User: How does a nanobody hold on to a largely helical surface where greasy side chains lie beside charged and polar ones? My target is a bacterial PemK/MazF family toxin from a type II toxin-antitoxin system.

Target sequence: MYNEIFWAYVNFTNRSDGKRRPVLVIRQTETNYVVYRITTKYDNKSDWIKNKYLKISDWKQAGLQRLYWIDTIRPYNLPIVSTSLNYIGRLSDHDLHELMLIITKQS

Starting nanobody: EVQLVESGGGVVQPGGSLRLSCAASGFTTPIAWTYWYRQAAGIERELIASINNVGRRLYVDSVKGRFTISRDNSENTMYLQMNSLRAEDTGLYYCTASTDPNFLVPLGRILYWGQGTLVTVSS

The two are predicted to dock like this:
């Protein structure tokens, strides 16, 4: 499951009506999925924020239907017991390497 | 105590080849991921190549097709074969390793850094 992309119902921002967003699962604890949010909302962000977004260059290979960005500003915890995940795909080796570069520089 | 010791650096002409070695000791759990970084003068360390215990390999675009990372699990030794070397490959090369199968485990964690091995590409 690590570094794989899923459709997720995200409790902190969504209702039970089936709305979903793509997430990258980076870790799993006993009680939570730890995720980065994946979004199309990039163009209107500040340059500071844009530097913390990773463009998913190989989005077709990753199973996405259009260009998305990974928001690396902070991870989120999604409770396992109340989160539904539907598999989309996984990052290409190129995009995974670039993700590691961004995360390491912020540390 | 965990130690990673790099060797194999040297002076080489453009187009030449070098093979770097990384000897690991002190790990009580099998190594899952090995990472190679390089650092040119005045620049931050750059992750250039990685390999896990089942042979999945990741590279930065600037070294793809020229560098090959490998490991010998029986000896806890990891290698970086560098071919078609260029002046921009000049720098200090470091290895590091993780026992976690998650590639991104070094999120904010201290990577253990040795002294590195110097590669100089000059005509």
């Amino acid at each position: 499951m690590y570094n794989e992309i899923f459709w997720a119902y995200v409790n902190f921002t969504n209702r039970s009506d089936g709305k979903r967003r793509p997430v990258l699962v980076i870790r799993q604890t006993e009680t939570n999925y730890v995720v980065y949010r994946i979004t199309t909302k990039y163009d209107n962000k500040s340059d500071w924020i844009k530097n913390k977004y990773l463009k998913i260059s190989d989005w077709k290979q990753a199973g996405l239907q259009r260009l998305y960005w990974i928001d690396t500003i902070r991870p989120y915890n999604l409770p396992i017991v109340s989160t539904s995940l539907n598999y989309i795909g996984r990052l290409s080796d190129h995009d995974l390497h670039e993700l590691m570069l961004i995360i390491t520089k912020q540390s | 105590e965990v130690q990673l010791v790099e060797s194999g650096g040297g002076v080489v002409q453009p187009g030449g080849s070098l093979r770097l070695s990384c000897a690991a000791s002190g790990f009580t759990t099998p190594i899952a991921w090995t990472y190679w970084y390089r650092q040119a003068a005045g620049i931050e360390r750059e992750l250039i190549a990685s390999i896990n215990n089942v042979g999945r390999r990741l590279y930065v675009d600037s070294v793809k097709g020229r560098f090959t990372i490998s490991r010998d699990n029986s000896e806890n030794t990891m290698y970086l074969q560098m071919n078609s070397l260029r002046a921009e490959d000049t720098g200090l090369y470091y290895c590091t390793a993780s026992t976690d199968p998650n590639f991104l485990v070094p999120l904010g964690r201290i990577l253990y850094w040795g002294q590195g091995t110097l590669v100089t590409v000059s005509s």

Reply: It has to cover the nonpolar patch while leaving the polar groups with partners or water. Every structure and outcome here is predicted, and none comes from measurement. Numbering runs sequentially along each chain, without an antibody scheme.

At the start, the binder's CDR3 loop covers target Ile26, Leu96, Leu99, Met100 and Ile103, while CDR2 and the framework meet target Asp93, His94 and His97.

User: Tell me what F103P does to affinity for the target.

Reply: It raises predicted affinity, so this mutant becomes the working design. In CDR3, Phe103 rests against target Leu96 and Met100. Proline keeps Met100 and trades Leu96 for target Tyr2. Binder Leu104 also gains Tyr2 and leaves Met100, which binder Leu58 picks up. Proline restricts the backbone, so it may favor a loop shape that suits this surface.

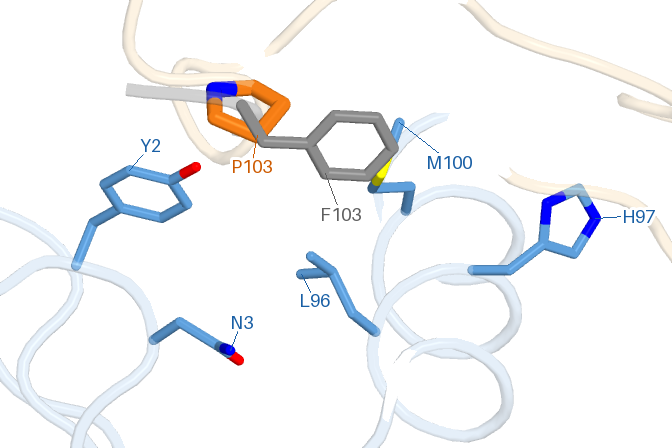
F103P, with the old side chain gray, the new one orange, and target residues including Tyr2, Leu96 and Met100 blue. Only one of the repeated predictions is pictured each time, with dashes for its possible hydrogen bonds; the text goes by what most predictions agree on, which may be fewer bonds.

User: Does the G108F mutant outperform the working design at binding?

Reply: Yes, it is predicted to, and the swap is kept. Gly108 in CDR3 only grazes target Ser107, whereas phenylalanine reaches target Ile26 and Ile103, and binder Leu107 gains target Thr104. Covering those isoleucines probably outweighs some lost packing at binder Pro103 and Leu104, and the approach of binder Arg56 and Asp61 to like charges on the target.

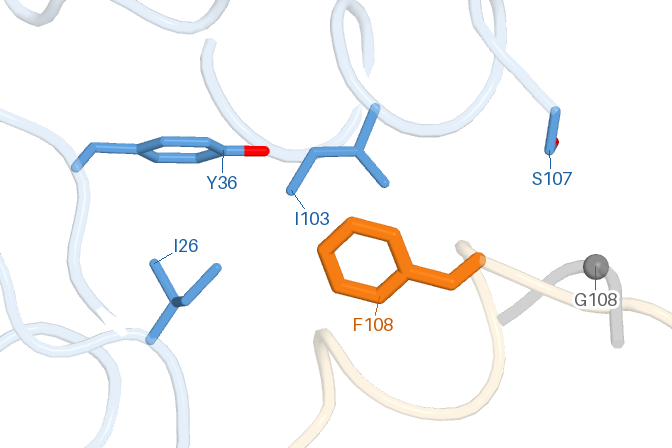
G108F near target Ile26, Ile103 and Ser107, with the old binder overlaid on the new pose.

User: I wonder whether F108Y makes this a weaker binder.

Reply: Yes, weaker in the prediction, so Phe108 stays. Tyrosine still meets target Ile103 but loses Ile26, and binder Leu107 leaves target Thr104. The added hydroxyl may sit poorly against such a nonpolar surface.

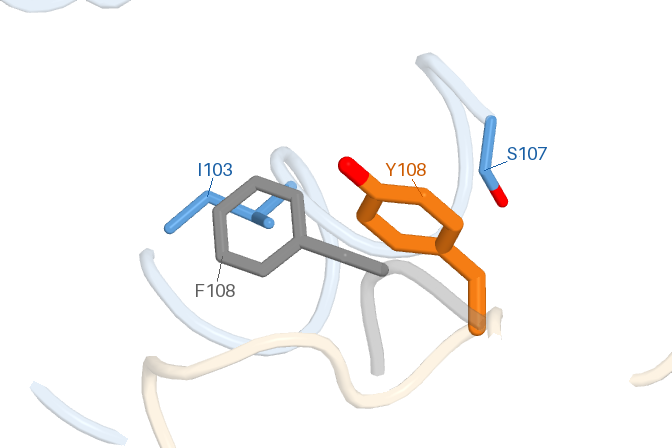
F108Y near target Ile103 and Ser107, with the old binder overlaid on the new pose.

User: What does R56D do to affinity?

Reply: It lowers computed affinity. Arg56 in CDR2 forms a salt bridge with target Asp93 and a hydrogen bond to target Tyr2, despite lying near target Arg90. Aspartate makes no lasting contact. Losing those bonds is the likely cost, perhaps with added repulsion from Asp93.

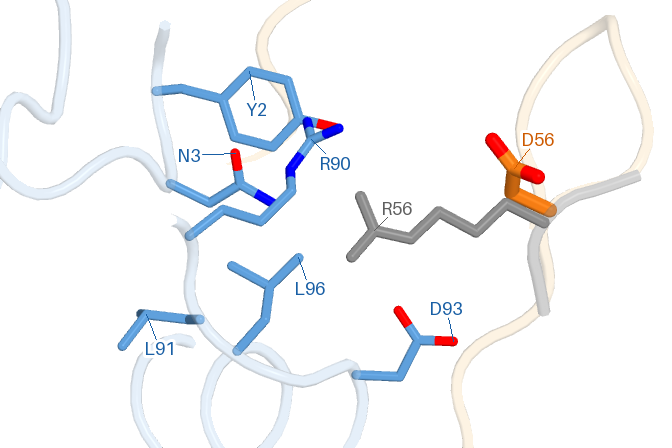
R56D beside target Tyr2, Arg90 and Asp93.

User: Does Y35R outperform the working design?

Reply: No, it is predicted to underperform by a wide margin. Tyr35 in CDR1 lies against target Met100, and the arginine mutant cannot be placed reliably on the target. Plausibly, a charged group is a poor substitute for a ring beside methionine, but there are no new contacts to confirm that.

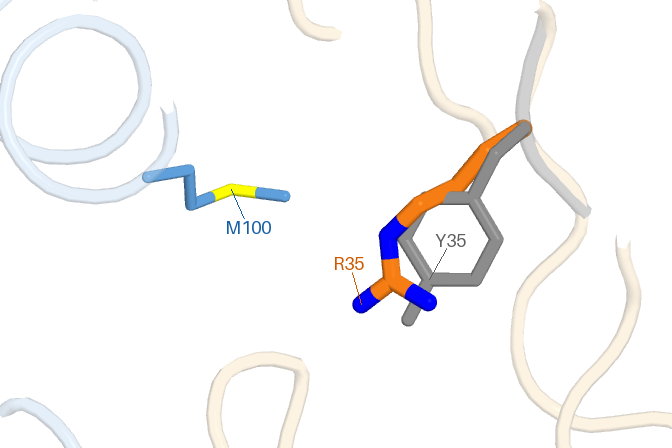
Y35R beside target Met100.

User: Might S50R+P101A make it a weaker binder?

Reply: Yes, it is expected to be far weaker. Ser50 in CDR2 only brushes target Met100, as Pro101 in CDR3 does target Tyr2, and the mutant has no trustworthy bound arrangement. Arginine could crowd the interface or alanine could loosen the loop, but their effects cannot be separated.

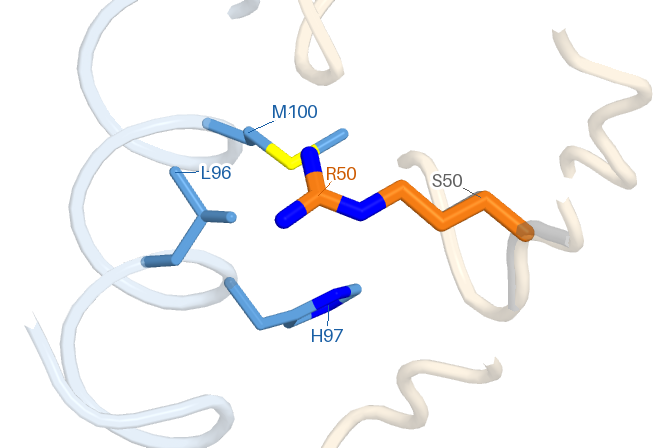
S50R near target Leu96, His97 and Met100, with the mutant overlaid on the earlier pose.

User: Tell me what N102R does to affinity.

Reply: It lowers predicted affinity sharply. Asn102 in CDR3 sits against target Tyr2 and hydrogen-bonds to the backbone of target Ile26. With arginine, the binder's position becomes uncertain. A hydrogen bond to backbone demands a particular reach and angle, which the longer side chain probably cannot reproduce.

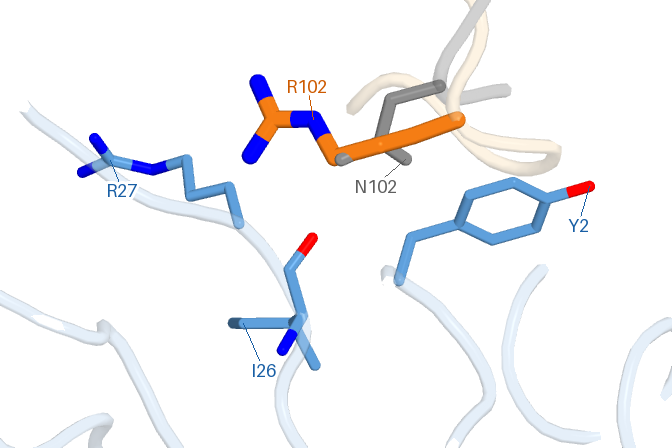
N102R near target Tyr2, Ile26 and Arg27, with the mutant overlaid on the earlier pose.

User: Does L104M bind better than the working design?

Reply: No, it underperforms in the prediction. Leu104 in CDR3 touches target Ile26, Met100 and Ile103. Methionine keeps both isoleucines and exchanges Met100 for target Asn3 and Leu99, while binder Val105 loses target Arg27. Its longer reach brings no advantage, perhaps because branched leucine fits more snugly and has less flexibility to give up.

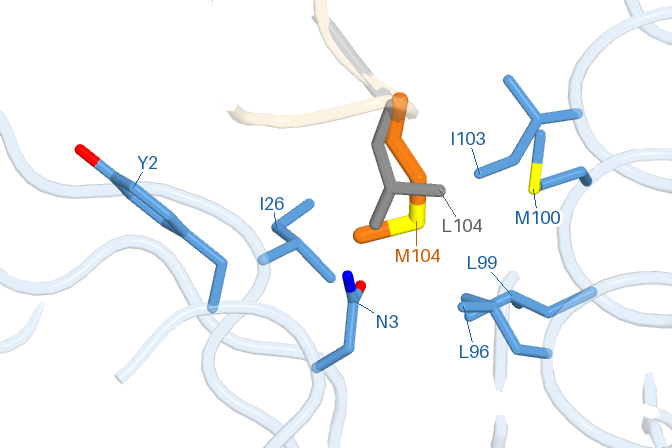
L104M among target Asn3, Ile26, Leu99, Met100 and Ile103.

User: Could you tell me if R56S weakens binding?

Reply: Yes, modelled binding is weaker. Serine hardly reaches target Asp93, so the CDR2 salt bridge goes, along with the hydrogen bond to target Tyr2. Binder Leu58 also loses target Leu96. Since a neutral residue falls short here as an acidic one does, arginine's own bonds appear to matter.

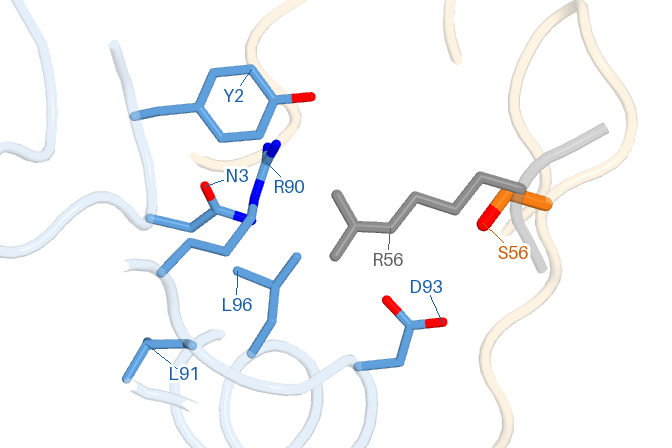
R56S beside target Tyr2, Arg90, Asp93 and Leu96.

User: What does L58Y do to affinity?

Reply: It lowers expected affinity. Leu58 in CDR2 nestles against target Asp93, Leu96 and Met100, whereas tyrosine meets only target His97. Binder Tyr35 loses Met100, and framework Leu47 moves from His97 to target Leu101 and Thr104. The larger ring seems to shift this face of the binder along the helix.

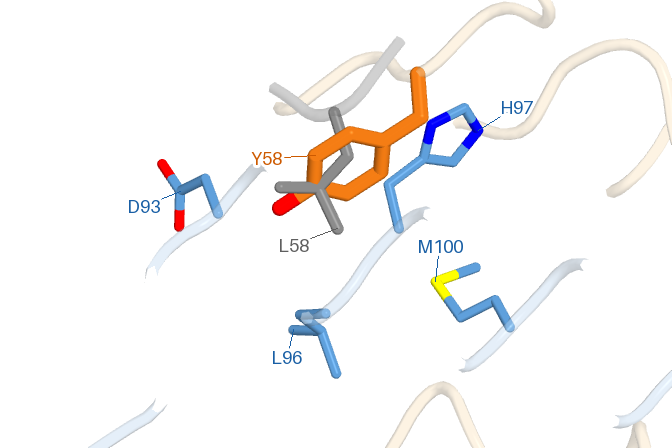
L58Y beside target Asp93, Leu96, His97 and Met100.

User: Does the L107I mutant outperform the working design?

Reply: No, it is computed to underperform. Binder Leu107 in CDR3 lies on target Met100 and Thr104 and makes a backbone hydrogen bond to target Ser107. Isoleucine holds none of these, and binder Phe108 loses target Ile26. The side chains are equal in size, so branching closer to the backbone may be what disturbs the loop.

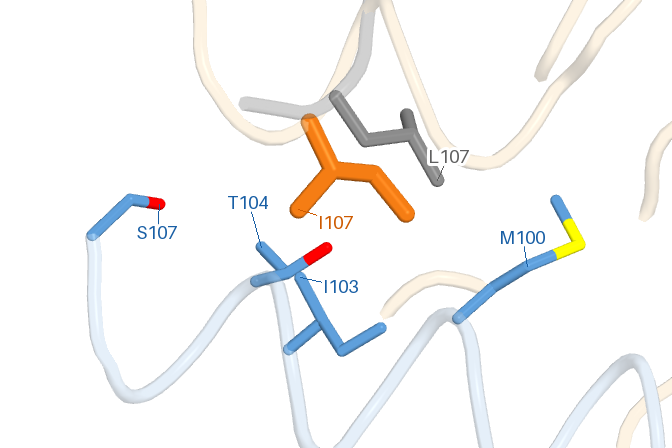
L107I beside target Met100, Ile103, Thr104 and Ser107.

User: I wonder if Y59V+P103F makes a weaker binder.

Reply: Yes, a far weaker one by prediction. Tyr59 in CDR2 just skims target His97, and binder Pro103 rests on target Tyr2. The mutant settles into no dependable complex. Restoring phenylalanine undoes an earlier gain, but the valine may share the blame.

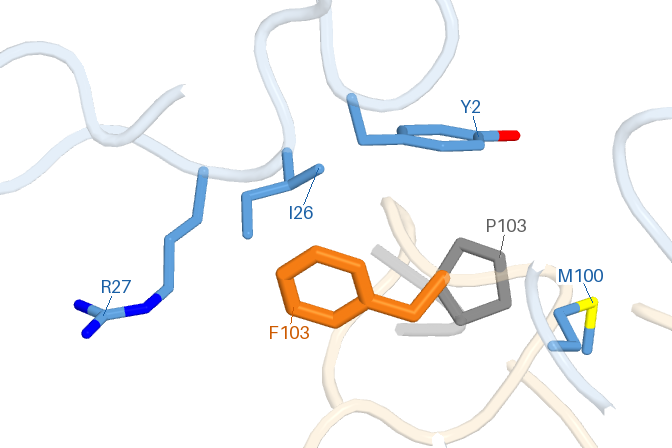
P103F near target Tyr2, Ile26 and Met100, with the mutant overlaid on the earlier pose.

User: Tell me what V54D+P101K does to affinity.

Reply: It raises predicted affinity, and both swaps join the working design. Position 54 in CDR2 has no stable target contact as valine or aspartate, and position 101 in CDR3 only grazes target Tyr2 as proline or lysine. The contacts do not explain the gain, and neither swap can be credited alone.

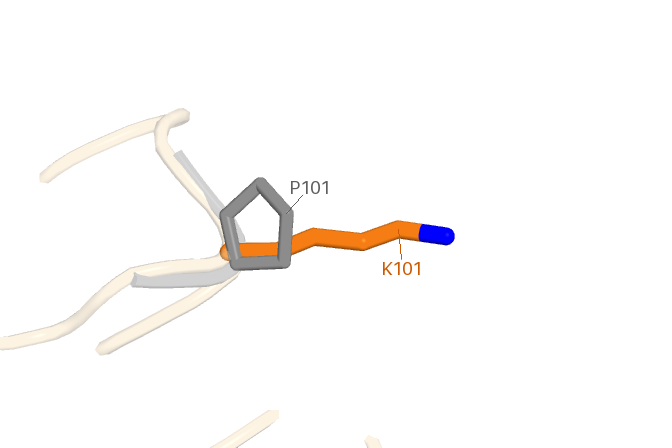
P101K, with no target residue close enough to be drawn.

User: Does N52D+F108Y outperform this new working design?

Reply: No, its modelled binding is far worse. Position 52 in CDR2 makes no persistent contact before or after. Binder Phe108 covers target Ile26 and Ile103 and makes a backbone hydrogen bond to target Ser107, while tyrosine merely brushes that serine. Binder Leu107 also loses target Met100 and its own bond to Ser107. The losses cluster around the tyrosine, though this pair cannot isolate its effect.

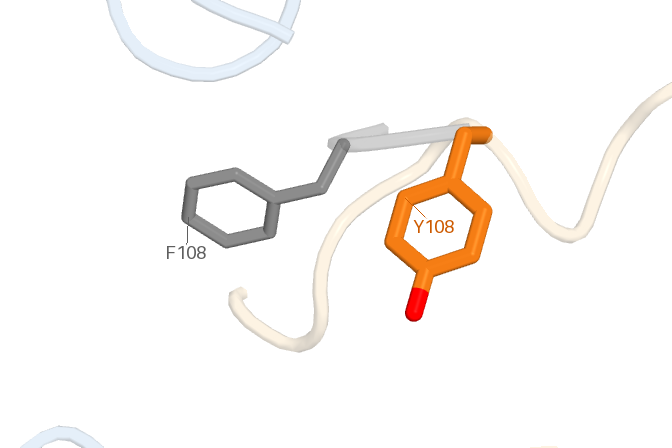
F108Y with the old binder overlaid on the new pose and no target residue close enough to be drawn.

User: Would Y59D make it a weaker binder?

Reply: Yes, it is predicted to be weaker. Binder Tyr59 has only a glancing contact with target His97, and Asp59 gains a backbone hydrogen bond to it. However, framework Leu47 loses both its packing and its backbone bond to that histidine. The new bond seems to replace a better arrangement.

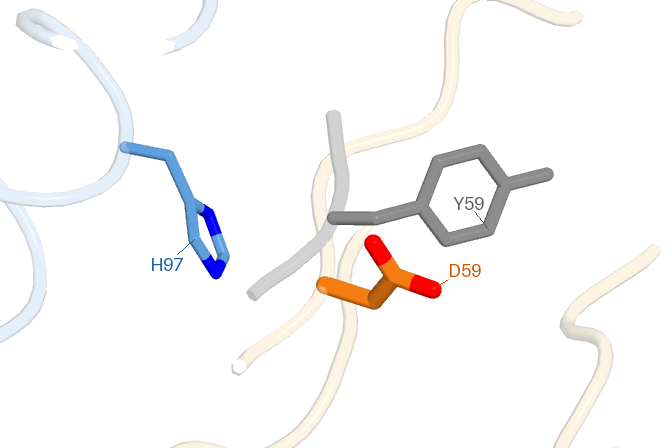
Y59D beside target His97.

User: What does N102I do to affinity?

Reply: It greatly lowers computed affinity. Isoleucine's side chain cannot make the hydrogen bond that binder Asn102 offers the backbone of target Ile26, and no convincing placement emerges. Together with the arginine result, this suggests that the spot beside target Tyr2 needs a short polar group.

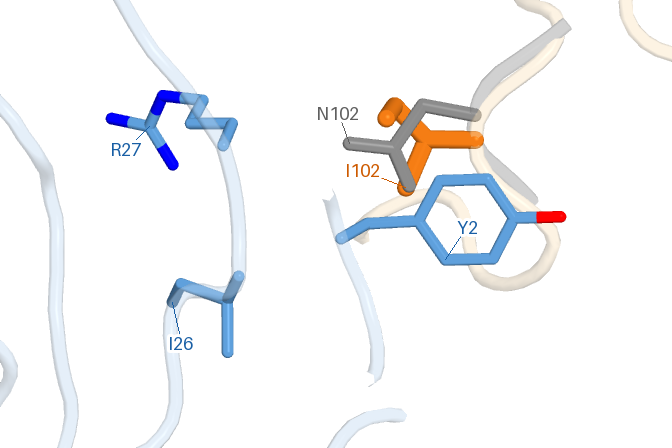
N102I near target Tyr2, Ile26 and Arg27, with the mutant overlaid on the earlier pose.

User: Does F108Y alone outperform the present working design?

Reply: No, it falls far short in predicted binding. Tyrosine touches target Ile103 and Ser107 but again loses Ile26, and binder positions 107 and 108 both lose their backbone bonds to Ser107. This swap is therefore enough for a large loss without N52D, probably because accommodating the hydroxyl displaces the loop.

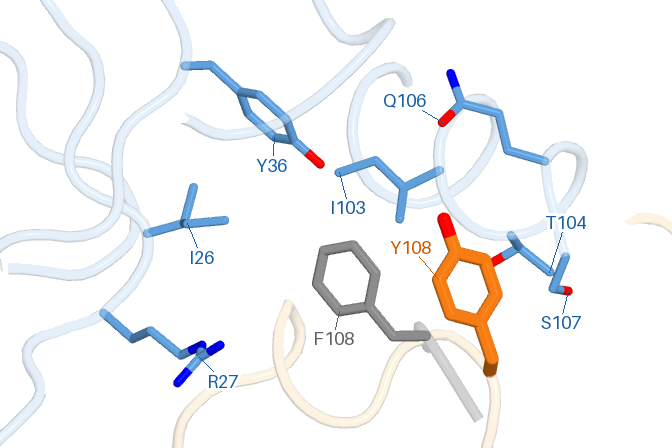
F108Y beside target Ile26, Ile103, Thr104 and Ser107.

User: Could you tell me whether P103I weakens binding?

Reply: Yes, expected binding is much weaker. Binder Pro103 leans on target Tyr2, whereas the isoleucine mutant has no reliable position on the target. Both isoleucine and phenylalanine are hydrophobic and both trail proline, which points to backbone shape as proline's contribution.

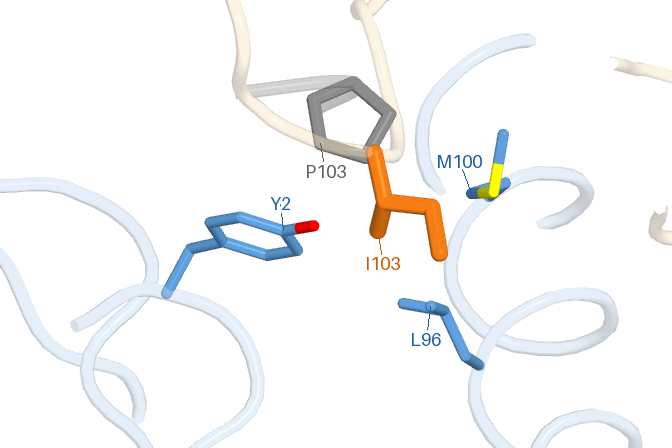
P103I near target Tyr2, Leu96 and Met100, with the mutant overlaid on the earlier pose.

User: Which design is best overall?

Reply: The one carrying V54D+P101K+F103P+G108F. It is predicted to bind far better than the starting nanobody, with moderate confidence in its interface.

Final sequence: EVQLVESGGGVVQPGGSLRLSCAASGFTTPIAWTYWYRQAAGIERELIASINNDGRRLYVDSVKGRFTISRDNSENTMYLQMNSLRAEDTGLYYCTASTDKNPLVPLFRILYWGQGTLVTVSS

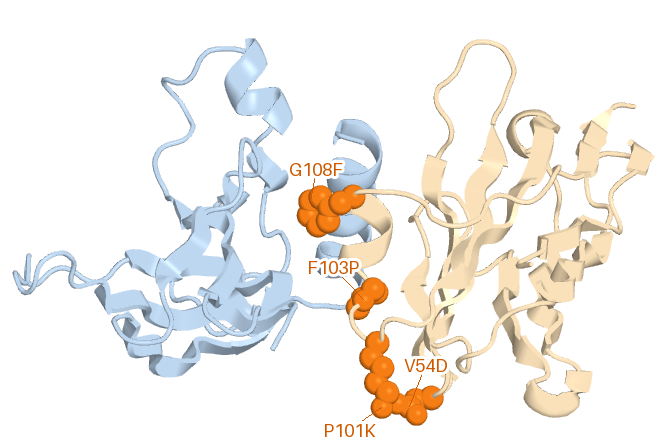
The final complex, with the target pale blue, the binder pale orange, and side chains that differ from the start as orange spheres.

User: So what does this target want from a binder?

Reply: The predictions favor a closely fitted nonpolar CDR3: Leu104 and Phe108 over target Ile26 and Ile103, and Leu107 over target Met100 and Thr104. In the same loop they favor proline at 103, probably for its shape, and the short amide of Asn102 for the backbone of target Ile26.

Along the helix, they favor binder Tyr35 and Leu58 against target Met100, and the long, positive Arg56 paired with target Asp93. The framework contributes too, with Leu47 and Val60 at target His97 and Asp61 at target His94, though swaps at those positions are untested. Binder Asp54 and Lys101 are favored as a pair, for no evident reason.

They argue against a hydroxyl on binder ring 108, arginine at 35, a bulky ring at 58, aspartate at 59, and giving up the polar bonds at 56 or 102. Even methionine at 104 or isoleucine at 107 lowers predicted affinity, so this patch appears to select for shape as well as greasiness.